Changes to an antibody Fv against a toxin co-regulated pilus biosynthesis Q family protein

The target, from Betaproteobacteria and possibly a single domain of the protein, had the sequence: MLQLVPGKGRISAALRDYAKANGWELAWEMERDFPIDYPATFSGTFLEVMEQVAKSLQNTDTPIRIKVYEANKVIRVIHATR

The starting Fv was: VH: QVQLVQSGAEVKKPGSSVKVSCKASGGTFSDYVISWVRQAPGQGLEWMGWILPILDKTNYAQKFQGRVIITADESSNTAYMELNSLKSEDTAVYYCAKYDYEDFTLLGTEISEDLYIWGQGTMVTVSS VL: DIVLTQTPLSLPVSLGDQASISCRSSQSLRITPSNSSLHWYLQKPGQSPKLLIYKATNRISGVPDRFSGSGSGTDFTLKISRVEAEDLGVYFCSQDYHTPPGTFGAGTKLELK

Predicted complex (target, then binder):
């Protein structure tokens, strides 16, 4: 379960801490980071939560990609290029 | 398209080492996970370890910890697997395989053939 | 460690038969409600393994539609509706959700009677 709390830092830090708690390494490769503007709770397995987060970020004017290396327990968050 | 070409067959004595190469063509090598898997004659597949070159991150199966070294050279798009202290039970075909990543923004109904690509295999024979 | 158990280990068939191969995992491979991290390979004699089915049900491009995968969680099945000569070989299931180490089933040899 991942809880996003408004005013408590940035998305990158929340995701990195969540990944580490689940035995994954998260590499934030975007130049931009996002403040947590409103509360959100994501439930499920680690990858189910990451998928939900990825979908919730698709409506920004800065699209992201999340590359999941399942066998390696690595997540890369990358600026989607068009 | 991605192709993996491995070095040729080797015959080794017990106690020696072997280093098998796996050269990739196509795609972006640094983004690949290169996994090493072996298959003893008449037997199943046994995972040995992997490398993700962009992060220089490796992981080894416990059985091989301390005997296997997996490296990558991004300038030549080549991964290497070195197995030390060879024994006769290490006689096998050694495969490299490229695992791709999943992109949650692109998870859909179409799956590329390039997702999991295997090299042709390298026979390593260990005999007295 | 996770165990993948394939049955049968040998499956003699006549051309045109339906074939069914089972893979059972000692732990759940469910990643999401709709996805399980189980894959099917075919290894023909003298060749490297080739991926057929990705994440239990997704047929790889170029794989004939007579191949189908089903199952979720712990129990998975590969079916071939009408076996052809090119389908003969050894079928492996594999998983990469519970790593390391990655795990392969022992294989099922599909062979002519």
């Amino acid at each position: 379960m991942l809880q996003l709390v408004p005013g408590k830092g940035r998305i990158s830090a929340a995701l990195r801490d969540y990944a580490k708690a689940n035995g994954w390494e998260l590499a934030w490769e975007m130049e931009r980071d996002f403040p947590i503007d409103y509360p959100a709770t994501f439930s499920g397995t680690f990858l189910e939560v990451m998928e939900q987060v990825a979908k919730s970020l698709q409506n920004t004017d800065t699209p992201i990609r999340i590359k999941v290396y399942e066998a390696n327990k690595v997540i890369r968050v990358i600026h989607a290029t068009r | 398209q991605v192709q993996l070409v491995q070095s040729g067959a080797e015959v080794k004595k017990p106690g020696s080492s072997v280093k098998v190469s796996c050269k990739a063509s196509g795609g972006t090598f640094s983004d690949y996970v290169i996994s090493w898997v072996r298959q003893a004659p008449g037997q199943g597949l046994e995972w040995m370890g992997w490398i993700l070159p962009i992060l220089d991150k490796t992981n080894y199966a416990q059985k091989f910890q301390g005997r296997v070294i997996i490296t990558a050279d991004e300038s030549s798009n080549t991964a290497y697997m070195e197995l030390n202290s060879l024994k006769s039970e290490d006689t096998a075909v050694y495969y490299c395989a490229k695992y791709d990543y999943e992109d949650f923004t692109l998870l859909g109904t179409e799956i590329s053939e390039d997702l999991y690509i295997w090299g042709q295999g390298t026979m390593v024979t260990v005999s007295s | 460690d996770i165990v993948l158990t394939q049955t049968p280990l040998s499956l003699p068939v006549s051309l045109g038969d339906q074939a069914s191969i089972s893979c059972r995992s000692s732990q759940s491979l469910r990643i999401t409600p709709s996805n399980s991290s189980l894959h099917w390979y075919l290894q023909k004699p003298g060749q490297s393994p080739k991926l057929l089915i990705y994440k239990a049900t997704n047929r790889i491009s170029g794989v004939p539609d007579r191949f189908s995968g089903s199952g979720s969680g712990t129990d998975f099945t590969l079916k071939i509706s009408r076996v052809e000569a090119e389908d003969l070989g050894v079928y492996f299931c594999s998983q990469d959700y519970h790593t390391p180490p990655g795990t392969f089933g022992a294989g099922t040899k599909l062979e002519l009677k």

Numbering is sequential along each chain. Binder residues are marked VH or VL, and unmarked residues belong to the target. The site comprised a strand running from Ile64 to Tyr69, the adjoining Glu70 to Arg76, and a helical patch around Leu47, Met50 and Glu51. CDR-H3 paired its backbone with the strand, while CDR-H1, CDR-H2 and CDR-L3 gathered around Tyr69 to Arg76. All structures and binding effects were computed, not measured, and may be mistaken.

Trial 1. VH L107G/VL Y97R left predicted binding essentially unchanged, and the starting design remained the running best. VH Leu107 had no steady contact to lose, and glycine only grazed Lys55 and Gln58. VL Arg97 placed a positive charge near Lys73 but kept the tyrosine's hydrogen bond to it, which used the binder's backbone.

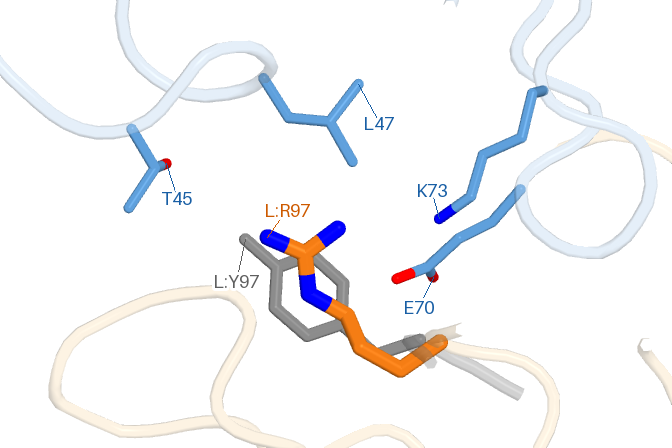
VL Y97R near Glu70 and Lys73, with the old side chain gray, the new one orange and target residues blue. Throughout, dashed lines are the polar contacts of just the one model drawn; only those that persist from model to model count as bonds in the text.

Trial 2. VH D31R/L52Y came out behind in the prediction, and the variant could not be placed reliably. In CDR-H1, VH Asp31 had formed salt bridges with Lys67 and Arg76, which an arginine would be expected to repel. Tyrosine also added bulk where VH Leu52 had rested against Tyr69.

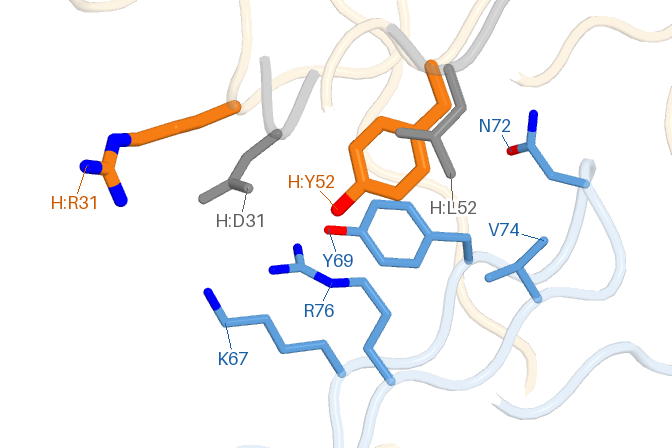
VH D31R/L52Y overlaid on the earlier pose, near Lys67, Tyr69 and Arg76.

Trial 3. With VL D96Y/Y97L, computed binding stayed about level, and neither change was kept. Both CDR-L3 contacts survived: VL Tyr96 lay against Ala71 as the aspartate had, and VL Leu97 retained the backbone bond to Lys73. New hydrogen bonds elsewhere, to Arg65 and Glu70, brought no net gain.

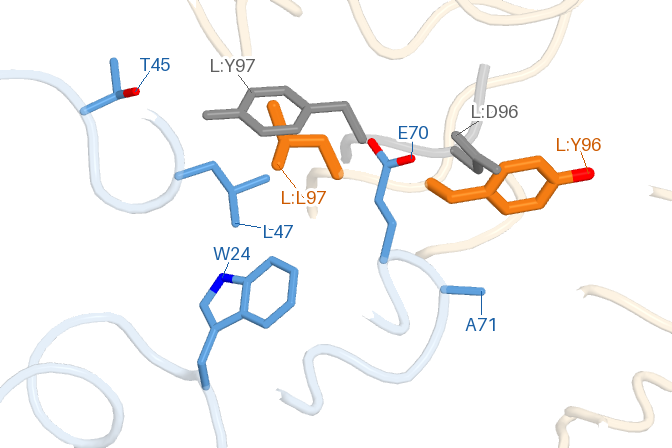
VL D96Y/Y97L near Glu70 and Ala71.

Trial 4. VH D31L/L106I reduced predicted binding and left the binding mode uncertain. Leucine could not replace the salt bridges of VH Asp31. That seemed the likelier cause, since VH Leu106 had only brushed Arg65, although the two changes were not separated.

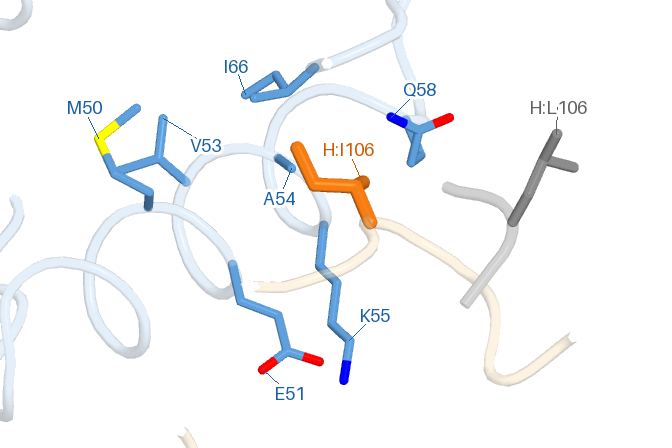
VH L106I overlaid on the earlier pose, near Ala54, Lys55 and Gln58.

Trial 5. VH D31L/L55Q was predicted to bind more weakly, with no dependable pose. VH Leu55, in CDR-H2, had made only marginal contact with Val74. The recurring loss of VH Asp31 suggested that its negative charge mattered beside Lys67 and Arg76.

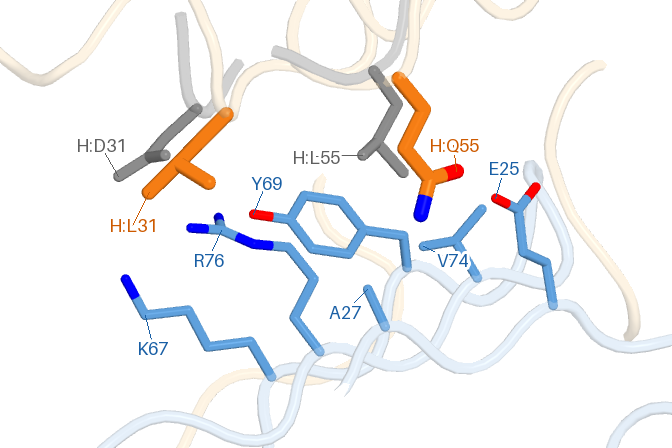
VH D31L/L55Q overlaid on the earlier pose, near Lys67, Val74 and Arg76.

Trial 6. Computed binding went down with VH W50Q/VL T99Q, and the pose became uncertain. VH Trp50 had covered Asn72, while VL Thr99 had touched Ala71 and hydrogen-bonded to its backbone. Flexible glutamines may have replaced the broad ring and the short hydroxyl side chain poorly.

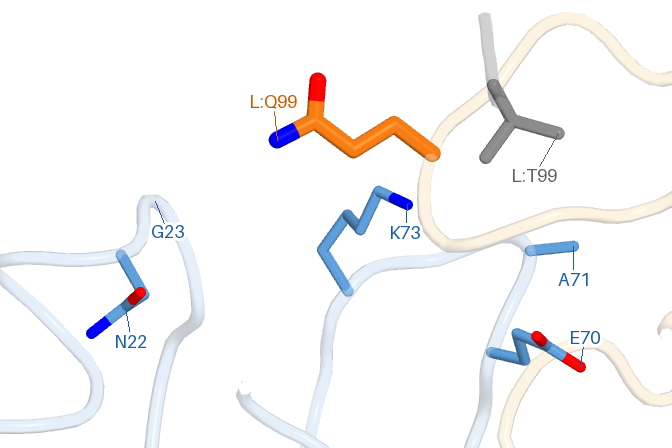
VL T99Q overlaid on the earlier pose, near Ala71 and Lys73.

Trial 7. VH D103E/VL Y97V made little difference to predicted binding and was not retained. The longer acid at VH 103 preserved the salt bridge to Arg65, while its packing shifted from Arg65 to Lys67. VL Val97 still made the backbone bond to Lys73.

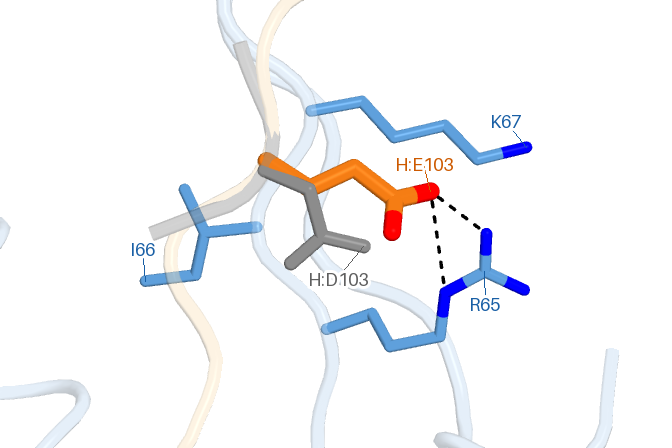
VH D103E near Arg65 and Lys67.

Trial 8. VH F104Y/L106P came out ahead in the prediction and became the running best. VH Tyr104 kept the phenylalanine's contacts with Leu47, Met50, Glu51 and Val68, and its backbone pairing with Ile66. VH Pro106 nestled against Gln58, Pro63 and Ala80, where leucine had merely skimmed Arg65. VH Leu107 also reached Gln58, and VH Thr109 hydrogen-bonded to Glu51. Proline's restricted backbone may have settled CDR-H3 onto this wider surface, but its contribution was not isolated.

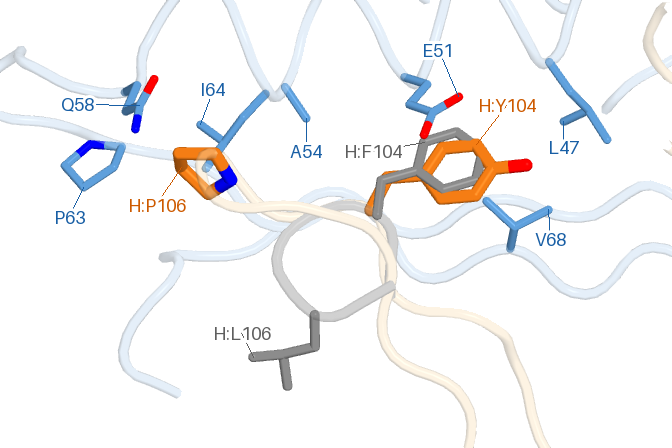
VH F104Y/L106P near Leu47, Glu51, Gln58, Pro63 and Val68.

Trial 9. Predicted binding fell sharply with VH V33I/T105I, and no reliable complex emerged. VH Val33 had sat against Tyr69 and Asn72, and VH Thr105 against Arg65. The slightly larger isoleucines may have crowded these positions, though the contacts did not explain so large a loss.

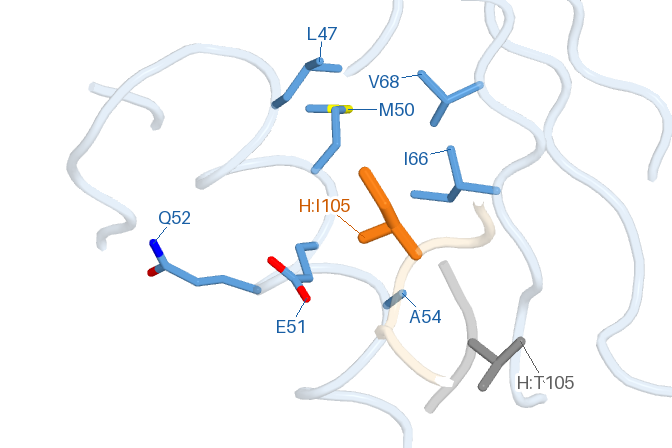
VH T105I overlaid on the earlier pose, near Glu51, Ala54 and Ile66.

Trial 10. VH P106F/VL T99A was predicted to bind far more weakly and lacked a convincing pose. Phenylalanine removed the backbone constraint of VH Pro106 and put a large ring at its site among Gln58, Pro63 and Ala80. Alanine lacked the hydroxyl with which VL Thr99 could bond to Ala71. Either could have contributed.

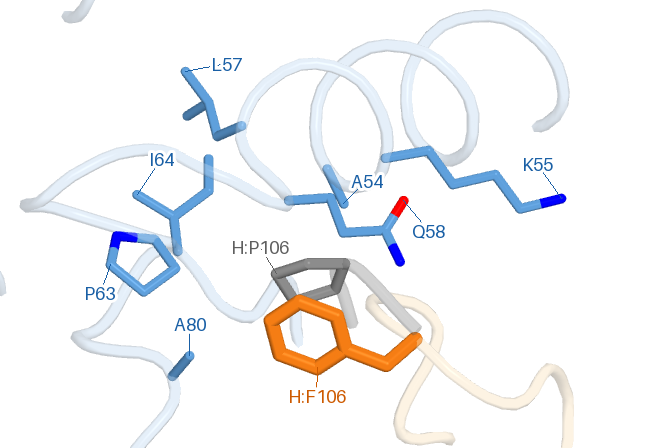
VH P106F overlaid on the earlier pose, near Gln58, Pro63 and Ala80.

Trial 11. VH D100F/E102W came out far behind in the prediction, with its placement unresolved. VH Asp100 had scarcely met Tyr69, whereas VH Glu102 had paired its backbone with Val68. Although tryptophan removed a like charge near Glu70, two bulky aromatics may have distorted the loop along the strand.

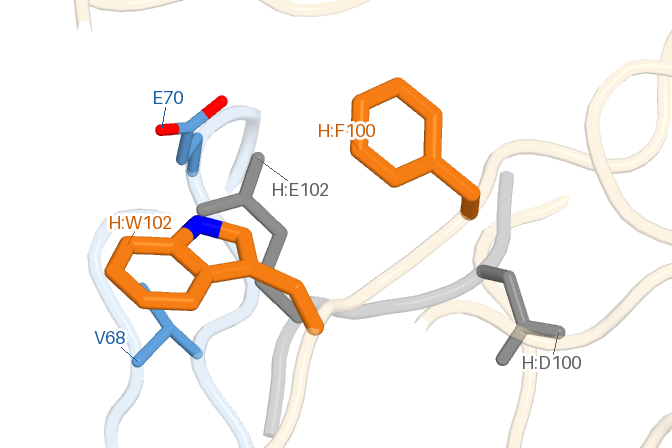
VH D100F/E102W near Val68 and Glu70.

Trial 12. VH Y104H/VL Y97F lowered computed binding. VH His104 kept the backbone pairing and gained a hydrogen bond to Glu51 and packing against Ile66, but lost Leu47 and Met50. Neighboring loop contacts with Arg65, Pro63 and Gln58 also loosened. VL Phe97 kept its bond to Lys73, so the smaller, more polar ring at VH 104 was the likelier cause.

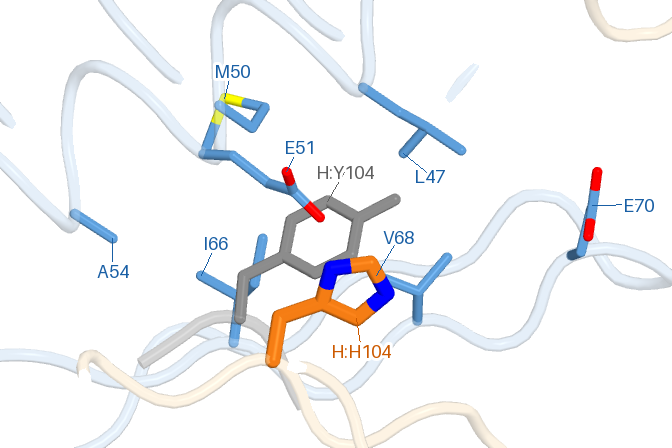
VH Y104H near Leu47, Met50, Glu51 and Ile66.

Trial 13. VH Y101P/L107Y greatly improved predicted binding, and both changes joined the running best. VH Pro101 kept the tyrosine's packing against Lys67 and Tyr69 and added Val68, perhaps stiffening the loop just before its paired stretch. VH Tyr107 lay against Gln58, as leucine had, and added a hydrogen bond to Asn59. The gain could not be divided between them.

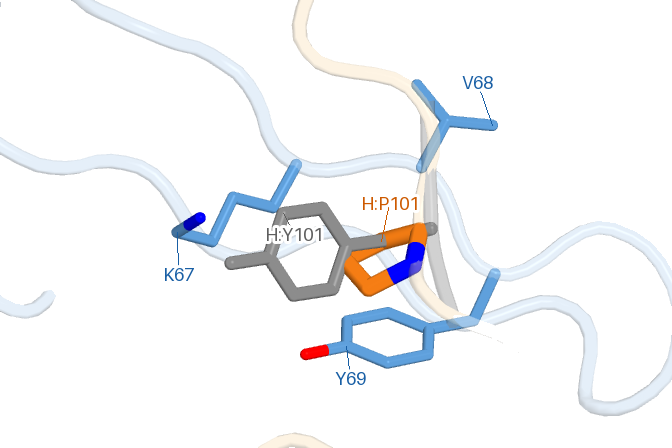
VH Y101P near Lys67, Val68 and Tyr69.

Trial 14. With VH Y99V/E110Q, computed binding went down. VH Tyr99 had touched Ala71 and hydrogen-bonded to Asn72, and VH Glu110 had formed a salt bridge with Arg65. Neither the short valine nor the neutral glutamine held a steady contact, and new loop packing against Ile64 and Ile66 did not compensate.

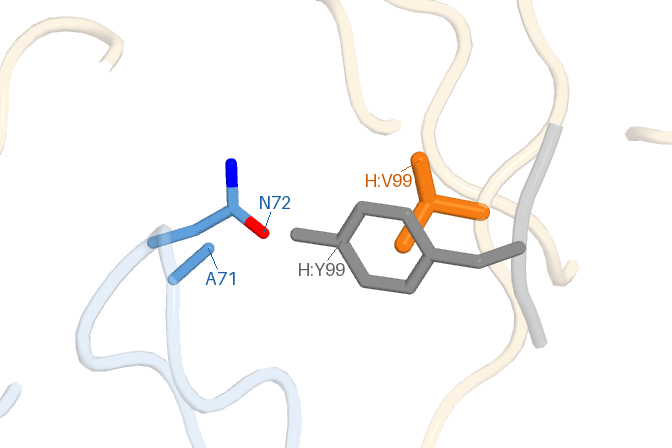
VH Y99V near Ala71 and Asn72.

Trial 15. VH Y99F/Y104F, which removed two hydroxyls, came out behind in the prediction. VH Phe104 preserved the tyrosine's contacts and added packing against Ile66, but VH Phe99 lost both Ala71 and Asn72. VL Asp96 also came close to the like charge of Glu70. The hydroxyl of VH Tyr99 therefore seemed the more important, probably anchoring its ring.

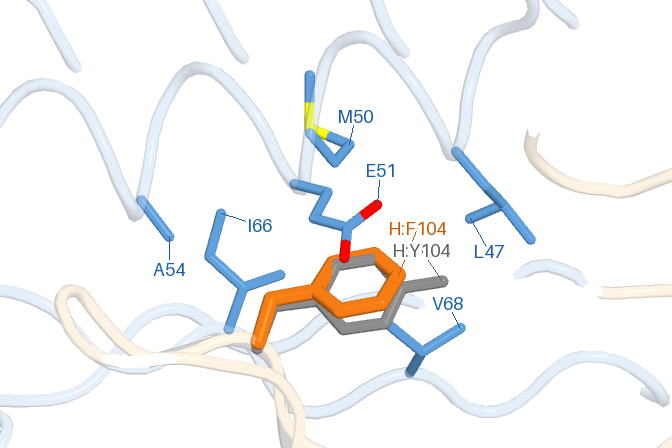
VH Y104F near Leu47, Met50, Ile66 and Val68.

Trial 16. Predicted binding was reduced by VH Y107F/VL T32A. VH Phe107 still lay against Gln58 but lost the hydrogen bond to Asn59. In CDR-L1, alanine only grazed Thr45 and Glu48, where threonine had packed against Glu48. VL contacts with Leu47 and Lys73 also disappeared, despite a regained salt bridge between VH Asp31 and Lys67.

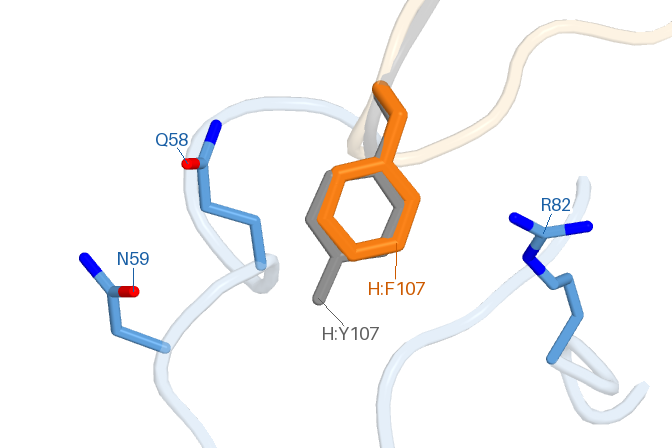
VH Y107F near Gln58 and Asn59.

Trial 17. Computed binding dropped steeply with VH P101L/Y104L, leaving no trustworthy pose. VH Pro101 had lain along Lys67 to Tyr69, and VH Tyr104 had spanned helix and strand. The leucines were nonpolar, but presumably supplied neither the proline's rigidity nor the tyrosine's broad surface.

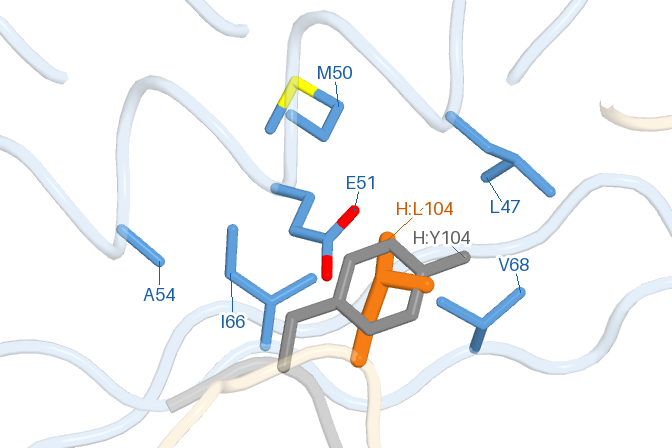
VH Y104L near Leu47, Met50, Glu51 and Val68.

Trial 18. VH T105Y/VL S37K was predicted to bind much more weakly, and its position on the target was uncertain. VH Thr105 had rested against Arg65, and VL Ser37 had hydrogen-bonded to Glu70. Lysine could in principle pair with Glu70, but both replacements were much larger and may not have fitted.

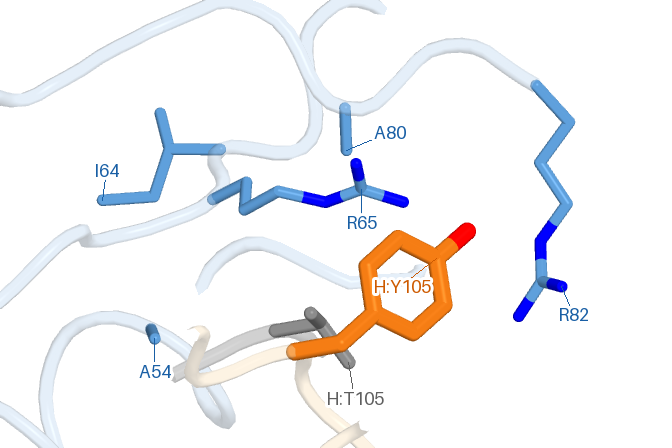
VH T105Y near Ile64, Arg65 and Ala80.

The best design overall came from trial 13 and carried VH Y101P/F104Y/L106P/L107Y, all in CDR-H3. It was predicted to bind far more tightly than the starting Fv, with moderate confidence in the modelled interface. Its sequence was: VH: QVQLVQSGAEVKKPGSSVKVSCKASGGTFSDYVISWVRQAPGQGLEWMGWILPILDKTNYAQKFQGRVIITADESSNTAYMELNSLKSEDTAVYYCAKYDPEDYTPYGTEISEDLYIWGQGTMVTVSS VL: DIVLTQTPLSLPVSLGDQASISCRSSQSLRITPSNSSLHWYLQKPGQSPKLLIYKATNRISGVPDRFSGSGSGTDFTLKISRVEAEDLGVYFCSQDYHTPPGTFGAGTKLELK

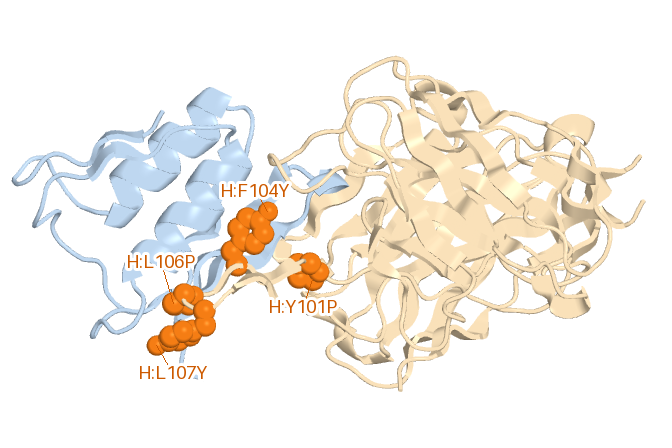
The final complex, with the target pale blue, the binder pale orange and the changed side chains as orange spheres.

The predictions favored a CDR-H3 that paired with the target's strand, through VH Glu102 to Val68 and VH Tyr104 to Ile66, flanked by prolines at VH 101 and 106. The patch at Leu47, Met50 and Val68 suited a large aromatic at VH 104. Tyrosines at VH 99 and 107 supplied hydrogen bonds to Asn72 and Asn59 that phenylalanine could not. Acids at VH 31, 103 and 110 complemented Arg76, Lys67 and Arg65, while VH Val33, Trp50 and Leu52 covered Tyr69 and Asn72. VL 97, bonding through its backbone, tolerated varied side chains.

Because changes came in pairs, these assignments remained inferences. The predictions argued against removing those acids or the hydroxyls at VH 99 and 107, shrinking the ring at VH 104, replacing the prolines or VL Thr99, and adding bulk at VH 33, 100, 102 and 105 or VL 37.